A surface built largely from β-strands poses an awkward chemical problem: a binder has to cover exposed hydrophobic side chains without a deep pocket to hold on to, while accommodating the charged and polar groups among them. The target here was bacterioferritin-associated ferredoxin, a bacterial protein, and the binder was an 87-residue minibinder. Every structure and every judgment of binding below came from computation, and none was measured.

Target sequence: MDIESLKESIETKVYHIQPDREVPLHEHPTLDEVFYCVQGSGFGVLEDQEIELNPGDVFVAPAGKMHSIRNDEPIVLTAILIPVNRIVCHCNQVSYADIRKAMACGARTVEEIQEITGAGTGCGNCIGEIEHILSMACGCNNVSMDDAVKALHGGADTVEKMVEATGAGNGCGKCKHLLQNIIDIKR

Starting binder sequence: SEEDDKEIEEIEKEIDEIFEESKKNLDDPEELEKLIKKLIKIMEKLRDILRRNAGSDDFDIPEIALLFMVVVFRQIRRLIQKLEELQ

In silico complex, binder last:
Amino acid sequence: MDIESLKESIETKVYHIQPDREVPLHEHPTLDEVFYCVQGSGFGVLEDQEIELNPGDVFVAPAGKMHSIRNDEPIVLTAILIPVNRIVCHCNQVSYADIRKAMACGARTVEEIQEITGAGTGCGNCIGEIEHILSMACGCNNVSMDDAVKALHGGADTVEKMVEATGAGNGCGKCKHLLQNIIDIKR
Amino acid sequence: SEEDDKEIEEIEKEIDEIFEESKKNLDDPEELEKLIKKLIKIMEKLRDILRRNAGSDDFDIPEIALLFMVVVFRQIRRLIQKLEELQ
């Protein structure tokens, strides 16, 4: 195992969460996030379960998994964000990156993604995941395709203007090709 | 502590051994289940280390333990998927 290479690629954050603040459900499309409870108590929230967090407990949110934190008292969490090559369709080994490339070339429907990549021809669970990916212009900054199209109609007709209006592409820059395609084809 | 450092080194060796066994492209559900059980036991050891180090000013051990938990979690998911494909 190459620990040094892995450590160079991770991001560490510390969250101080007060109980009067709600953490909305969110996801990191290409990062696993591991929360470690330093102080206080609460729950790691997934769409279908909650996991109790006390000091020393861990909560893992895999890439693409919607999650949040719920707490009735102040909680301090350390989070490690770790890049992953996320496979969306395991049957055909179609990655998140493959689907994003298809979108940057104009794909907008599940049928178009299936035709281009083969994704969704094997397991039922990946259809819903593909639909979610198609709905997002930038998952990292929680910018939907609808938000991006609204910004375009509001005058954001360059990638730079789109980034300013929506926040999409801020940071890693990987969604800028999709933004340019949205501008080019108006959808 | 030196004890936690030694345990982390032993856990890393266990992970490496399991990953090498997993590369043999196992088609035996019993062997896959055996590997999954070993990985779950490693998750428990890492969780114990994290709990012992709660509130410590030294974050080196918790950081390494958290990295290992992600690596182990990813492998558990992969082996479970492979086990389901065989059944």

In the starting model, the binder's third helix lay across the target's strand residues V34, Y36, V58, V60, I80 and I82, with the target's acidic D32 nearby. The end of the binder's second helix and the following loop met target Y36 and the stretch from P55 to D57, while its first helix touched the target's N-terminus. Each variant carried one binder mutation and was compared with the running best, initially this starting design.

## M69Y in helix 3

The way I see it, M69Y was a large predicted gain for binding. The binder's methionine had packed against target V58, and the tyrosine kept that contact while also reaching V60. A broad, rigid ring probably covered these valines better than a narrow, flexible chain could. Binder E12 lost its contact with target I3, but the variant still became the running best, and Y69 was carried forward.

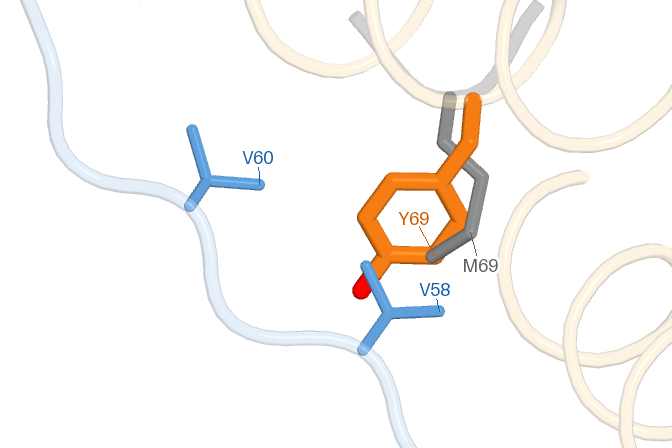
M69Y with target V58 and V60, showing the old side chain in gray, the new one in orange and the target's residues in blue. These views use one predicted model apiece and draw its polar contacts as dashes; some don't hold up in repeat predictions, and the text doesn't count them.

## R74N in helix 3

Against this target, R74N was predicted to be unfavorable. The binder's arginine had formed a salt bridge with target D32, hydrogen-bonded to the backbone of I82 and P83, and packed against I82 and V84. Asparagine managed only a hydrogen bond to D32, and binder F73 also lost contact with target P62. The shorter side chain apparently could not span a network that extended from the acid to the backbone beyond it, so arginine stayed.

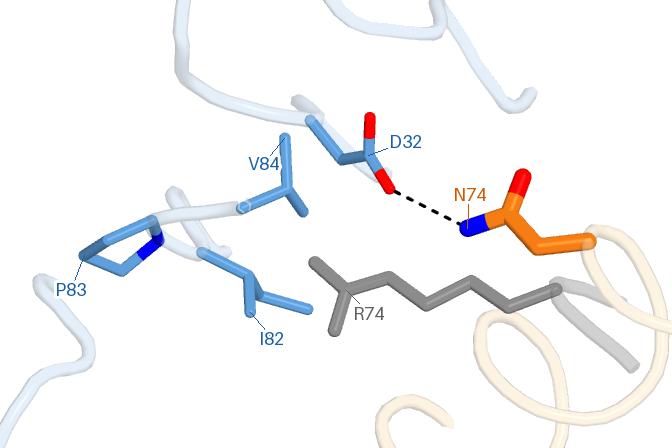
R74N with target D32, I82, P83 and V84.

## F59L in helix 3

Consider F59L, which worsened predicted binding. In the running best, the binder's phenylalanine rested against target Y36 and T78, whereas leucine made no consistent contact with the target. Both side chains are hydrophobic, so the difference probably lay in the reach and flat face of the ring. Phenylalanine was retained.

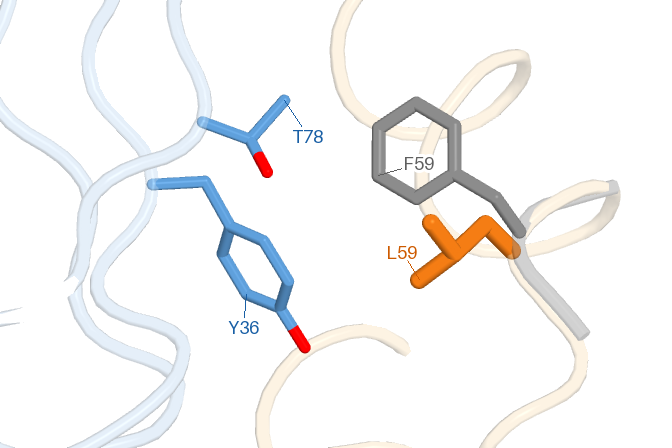
F59L with target Y36 and T78.

## E63D in helix 3

As I read it, E63D was a loss for predicted binding. The binder's glutamate had only grazed target I10, T12 and I80, and aspartate grazed I80 alone. Elsewhere, binder F59 lost target T78 and binder F73 lost target P62. Aspartate keeps the charge but is less comfortable in a helix, so it may have disturbed how this helix sat on the target. The mutation was dropped.

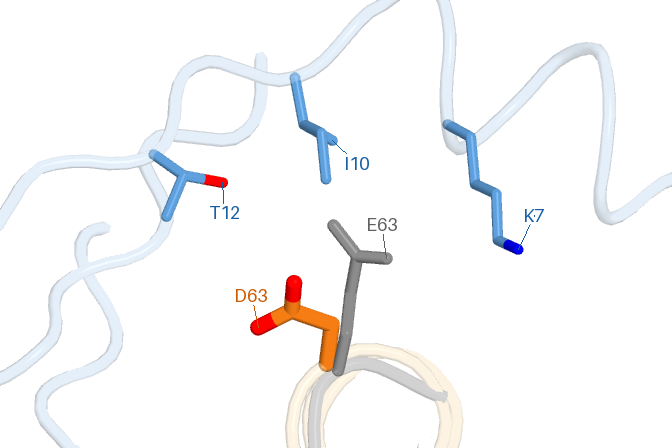
E63D with target K7, I10 and T12.

## E63Y in helix 3

For E63Y, the prediction was essentially no effect. Tyrosine replaced the glutamate's glancing contacts with packing against target K7 and I80, yet that brought no clear benefit. Together with the aspartate result, this suggested that binder position 63 did not need a negative charge and had little to gain from extra bulk. The running best kept glutamate.

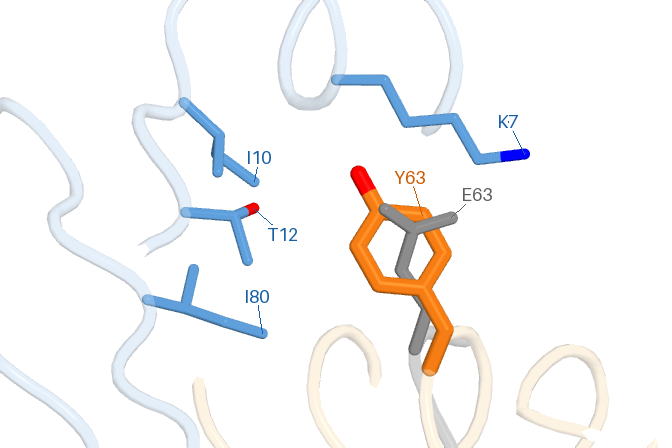
E63Y with target K7, I10, T12 and I80.

## V71I in helix 3

Take V71I, which left predicted binding about where it was. The binder's valine had touched target M1, and the slightly longer isoleucine touched L6 as well. The target's N-terminus may have been too pliable for a little more hydrophobic contact to matter. Valine remained.

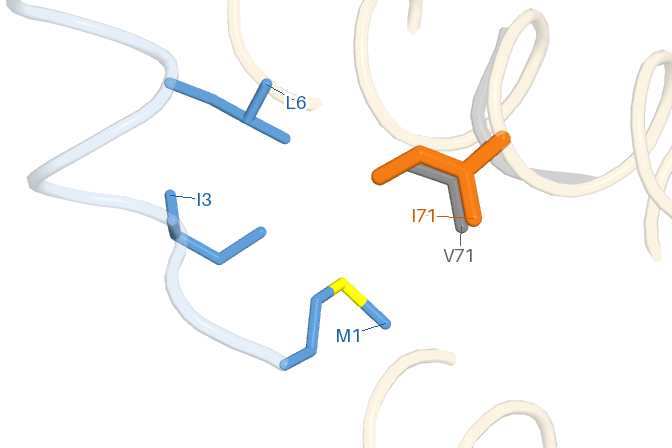
V71I with target M1, I3 and L6.

## L67V in helix 3

To my eye, L67V was a non-event for predicted binding. The binder's leucine had packed against target L6, K7 and I10, while valine reached only L6. Meanwhile, binder E63 gained packing on target I10 and a hydrogen bond to T12, and binder V70 came into contact with target D32. These adjustments may have offset what the smaller side chain gave up. The running best was unchanged.

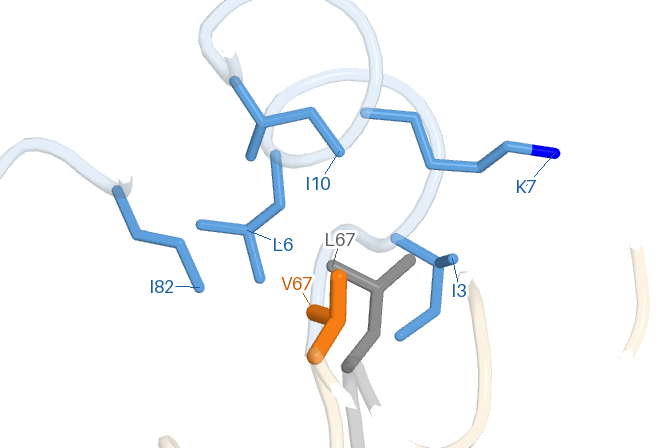
L67V with target I3, L6, K7, I10 and I82.

## L50K in helix 2

L50K came out as strongly unfavorable in the prediction. The binder's leucine had packed against target Y36 and made a hydrogen bond to it through its own backbone. With lysine, the complex could not be modelled with confidence, so there were no reliable new contacts to examine. A plausible explanation is that a charged, flexible side chain could not replace the leucine's close nonpolar fit. Leucine was kept.

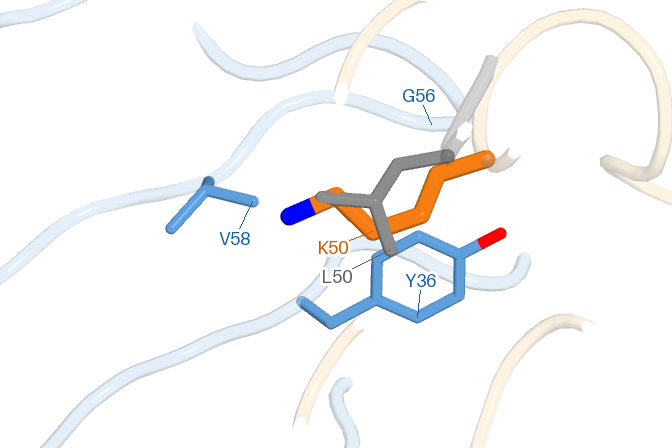
L50K with target Y36, G56 and V58.

## E12F in helix 1

Consider E12F, which weakened predicted binding. The binder's glutamate had touched target M1, and phenylalanine touched both M1 and I3. However, binder F68 lost its own contact with M1. The new ring may have competed with an existing one for the same small patch, a reminder to check the neighbors whenever a mutation seems to add contact. It was not carried forward.

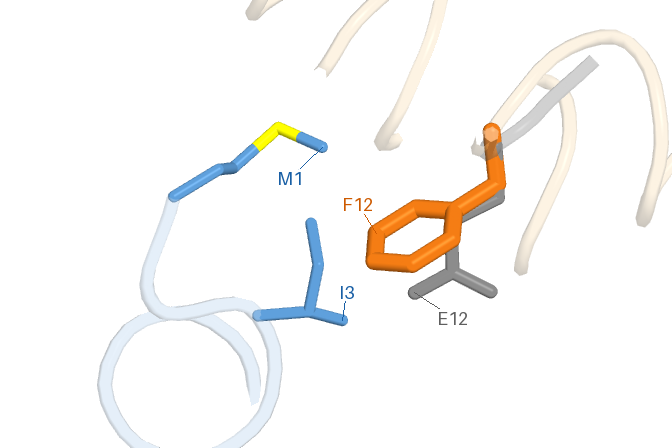
E12F with target M1 and I3.

## P62F in helix 3

The way I see it, P62F was a predicted loss for binding. The binder's proline had packed against target Y36, and phenylalanine added T78. Other contacts appeared too: binder E12 with target I3, binder A54 with target Y36, and a hydrogen bond from binder E63 to target T12.

But binder L50 lost its backbone hydrogen bond to target Y36, and binder R51 lost both its packing on target G56 and its salt bridge with D57. The bulky ring seems to have shifted the end of helix 2 out of a more valuable arrangement. Proline stayed.

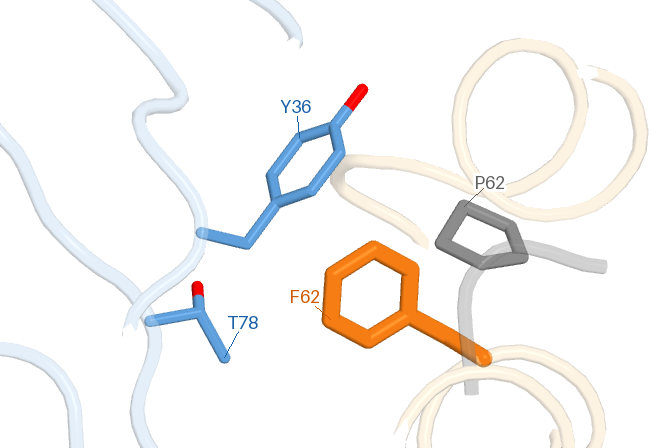
P62F with target Y36 and T78.

## I40D in helix 2

For I40D, the prediction was favorable. Neither the binder's isoleucine nor the aspartate that replaced it made a consistent contact with the target, so the contacts did not explain the improvement. An indirect effect on the binder's helix packing or overall charge was possible, but remained a guess. D40 joined Y69 in the running best.

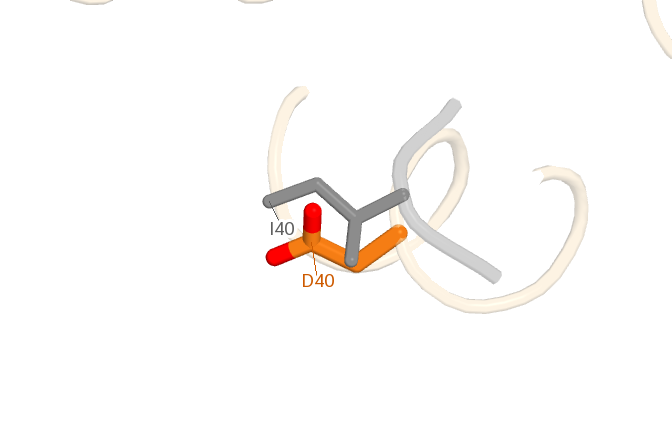
I40D, with no target residue close enough to be drawn.

## A54V in the loop after helix 2

Take A54V, which improved predicted binding. In the running best, the binder's alanine touched only target P55. Valine packed against V38, P55 and G56, and its backbone formed a hydrogen bond to target Y36, as alanine's had in the starting model. The branched side chain probably filled spare room and steadied the loop in a position suited to that bond. V54 was carried forward.

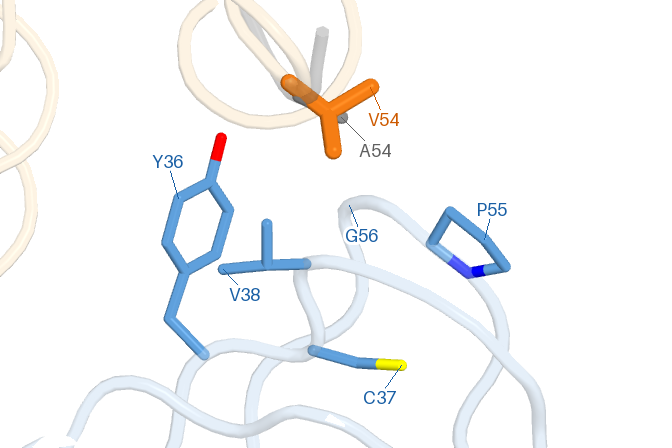
A54V with target Y36, C37, V38, P55 and G56.

## V70D in helix 3

As I read it, V70D was a gain for predicted binding. The binder's valine had packed against target V34 and I82. Aspartate kept those contacts and added D32, which put like charges close together. Binder E63 gained packing on target I10, while binder R74 lost its hydrogen bonds to the target backbone at I82 and P83.

The contacts did not readily explain this result, since neighboring acids normally repel. The positive charge of binder R74 might have eased the repulsion, but that was not established. D70 entered the running best.

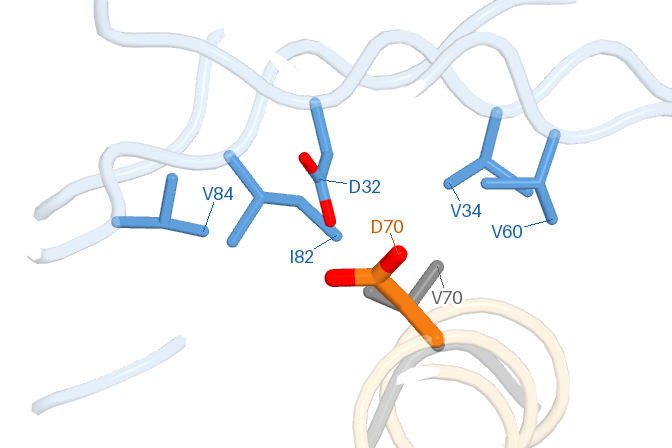
V70D with target D32, V34, V60, I82 and V84.

## R74N alongside D70

On this new background, R74N had no appreciable predicted effect. The binder's arginine now offered only its salt bridge with target D32 and packing on V84, and asparagine again replaced these with a hydrogen bond to D32.

The same mutation had been costly when arginine also held the target backbone. Those hydrogen bonds may therefore have accounted for much of its earlier value, though other residues had changed in between. Arginine was retained.

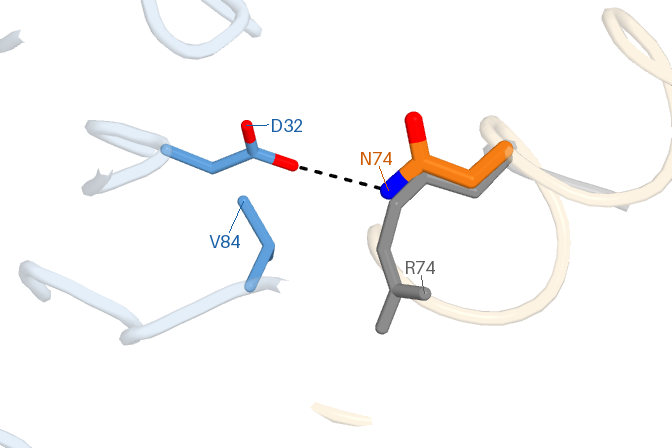
R74N with target D32 and V84.

## L50V in helix 2

Consider L50V, which worsened predicted binding. Valine still packed against target Y36, but the backbone hydrogen bond seen with leucine was gone. Binder V54 lost target G56, and binder F59 lost target Y36 and T78; a new hydrogen bond from binder E63 to target T12 did not make up the difference. Taken with the lysine result, this suggested that the position needed leucine's shape as well as its nonpolar character. Leucine stayed.

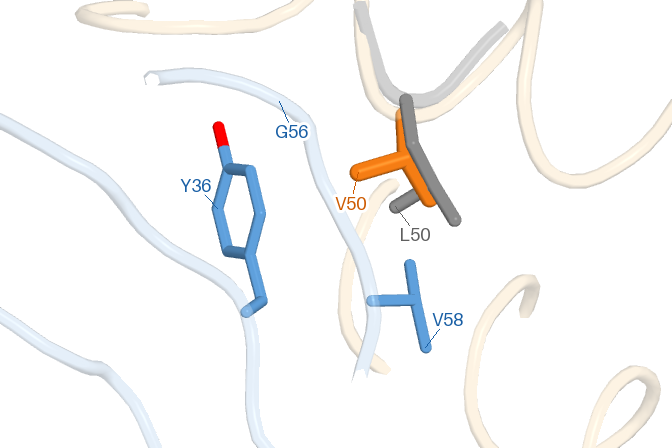
L50V with target Y36, G56 and V58.

## L66W in helix 3

To my eye, L66W was a large loss for predicted binding. The binder's leucine had nestled among target V34, Y36, V58 and I80. Tryptophan kept Y36 and I80 and reached T78, but gave up both valines, while binder F59 lost its contacts with target Y36 and T78. The indole was probably too large for the leucine's seat and intruded on the space used by F59. The mutation was discarded.

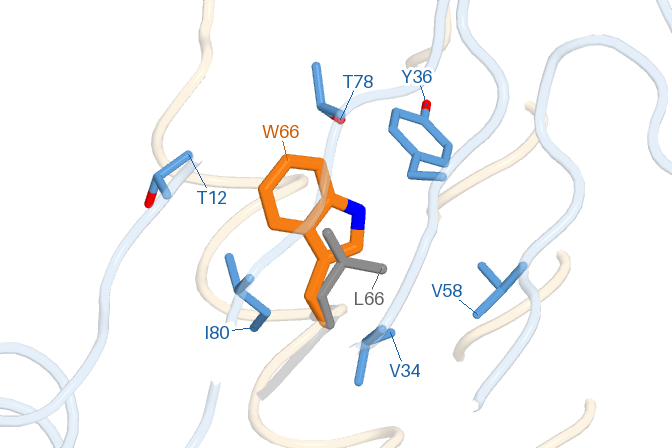
L66W with target T12, V34, Y36, V58, T78 and I80.

## Q81F in helix 3

For Q81F, the predicted effect was negligible. The binder's glutamine and the replacement phenylalanine both packed against target H90, and the ring found no further partner. At this edge of the interface, aromatic character appeared to offer no advantage, so glutamine remained.

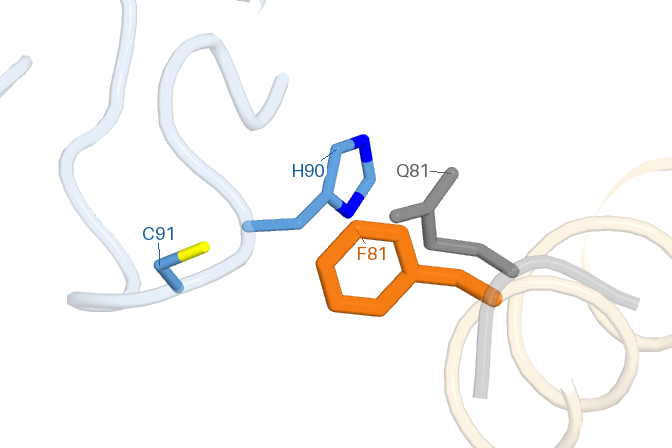
Q81F with target H90 and C91.

## The resulting design and its target

The overall best design was I40D/A54V/M69Y/V70D. It was predicted to bind far better than the starting design, and its interface was modelled with confidence.

Final binder sequence: SEEDDKEIEEIEKEIDEIFEESKKNLDDPEELEKLIKKLDKIMEKLRDILRRNVGSDDFDIPEIALLFYDVVFRQIRRLIQKLEELQ

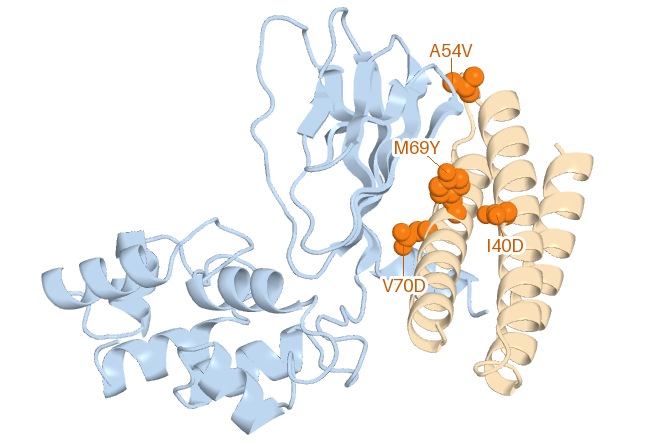
The whole final complex, with the target in pale blue, the binder in pale orange and the side chains that differ from the start as orange spheres.

The predictions favored a closely fitted, nonpolar grip around target Y36: leucine at binder positions 50 and 66, phenylalanine at 59, compact proline at 62 and valine at 54. The better designs kept the backbone hydrogen bond from binder L50 to target Y36 and the salt bridge from binder R51 to target D57. The largest predicted gain came from tyrosine at binder position 69, spanning target V58 and V60.

Near target D32, the predictions favored arginine at binder position 74 while it could also reach the target backbone, and asparagine did about as well in the later design. Aspartate was favored at binder positions 40 and 70, for reasons that remained unclear. Binder positions 67, 71 and 81 tolerated the changes tried without benefit, as did position 63 with tyrosine.

The predictions argued against lysine or valine at binder position 50, leucine at 59, aspartate at 63, and large rings at 12, 62 or 66. They favored added bulk where it covered more of the target while leaving the neighboring contacts around target Y36 in place.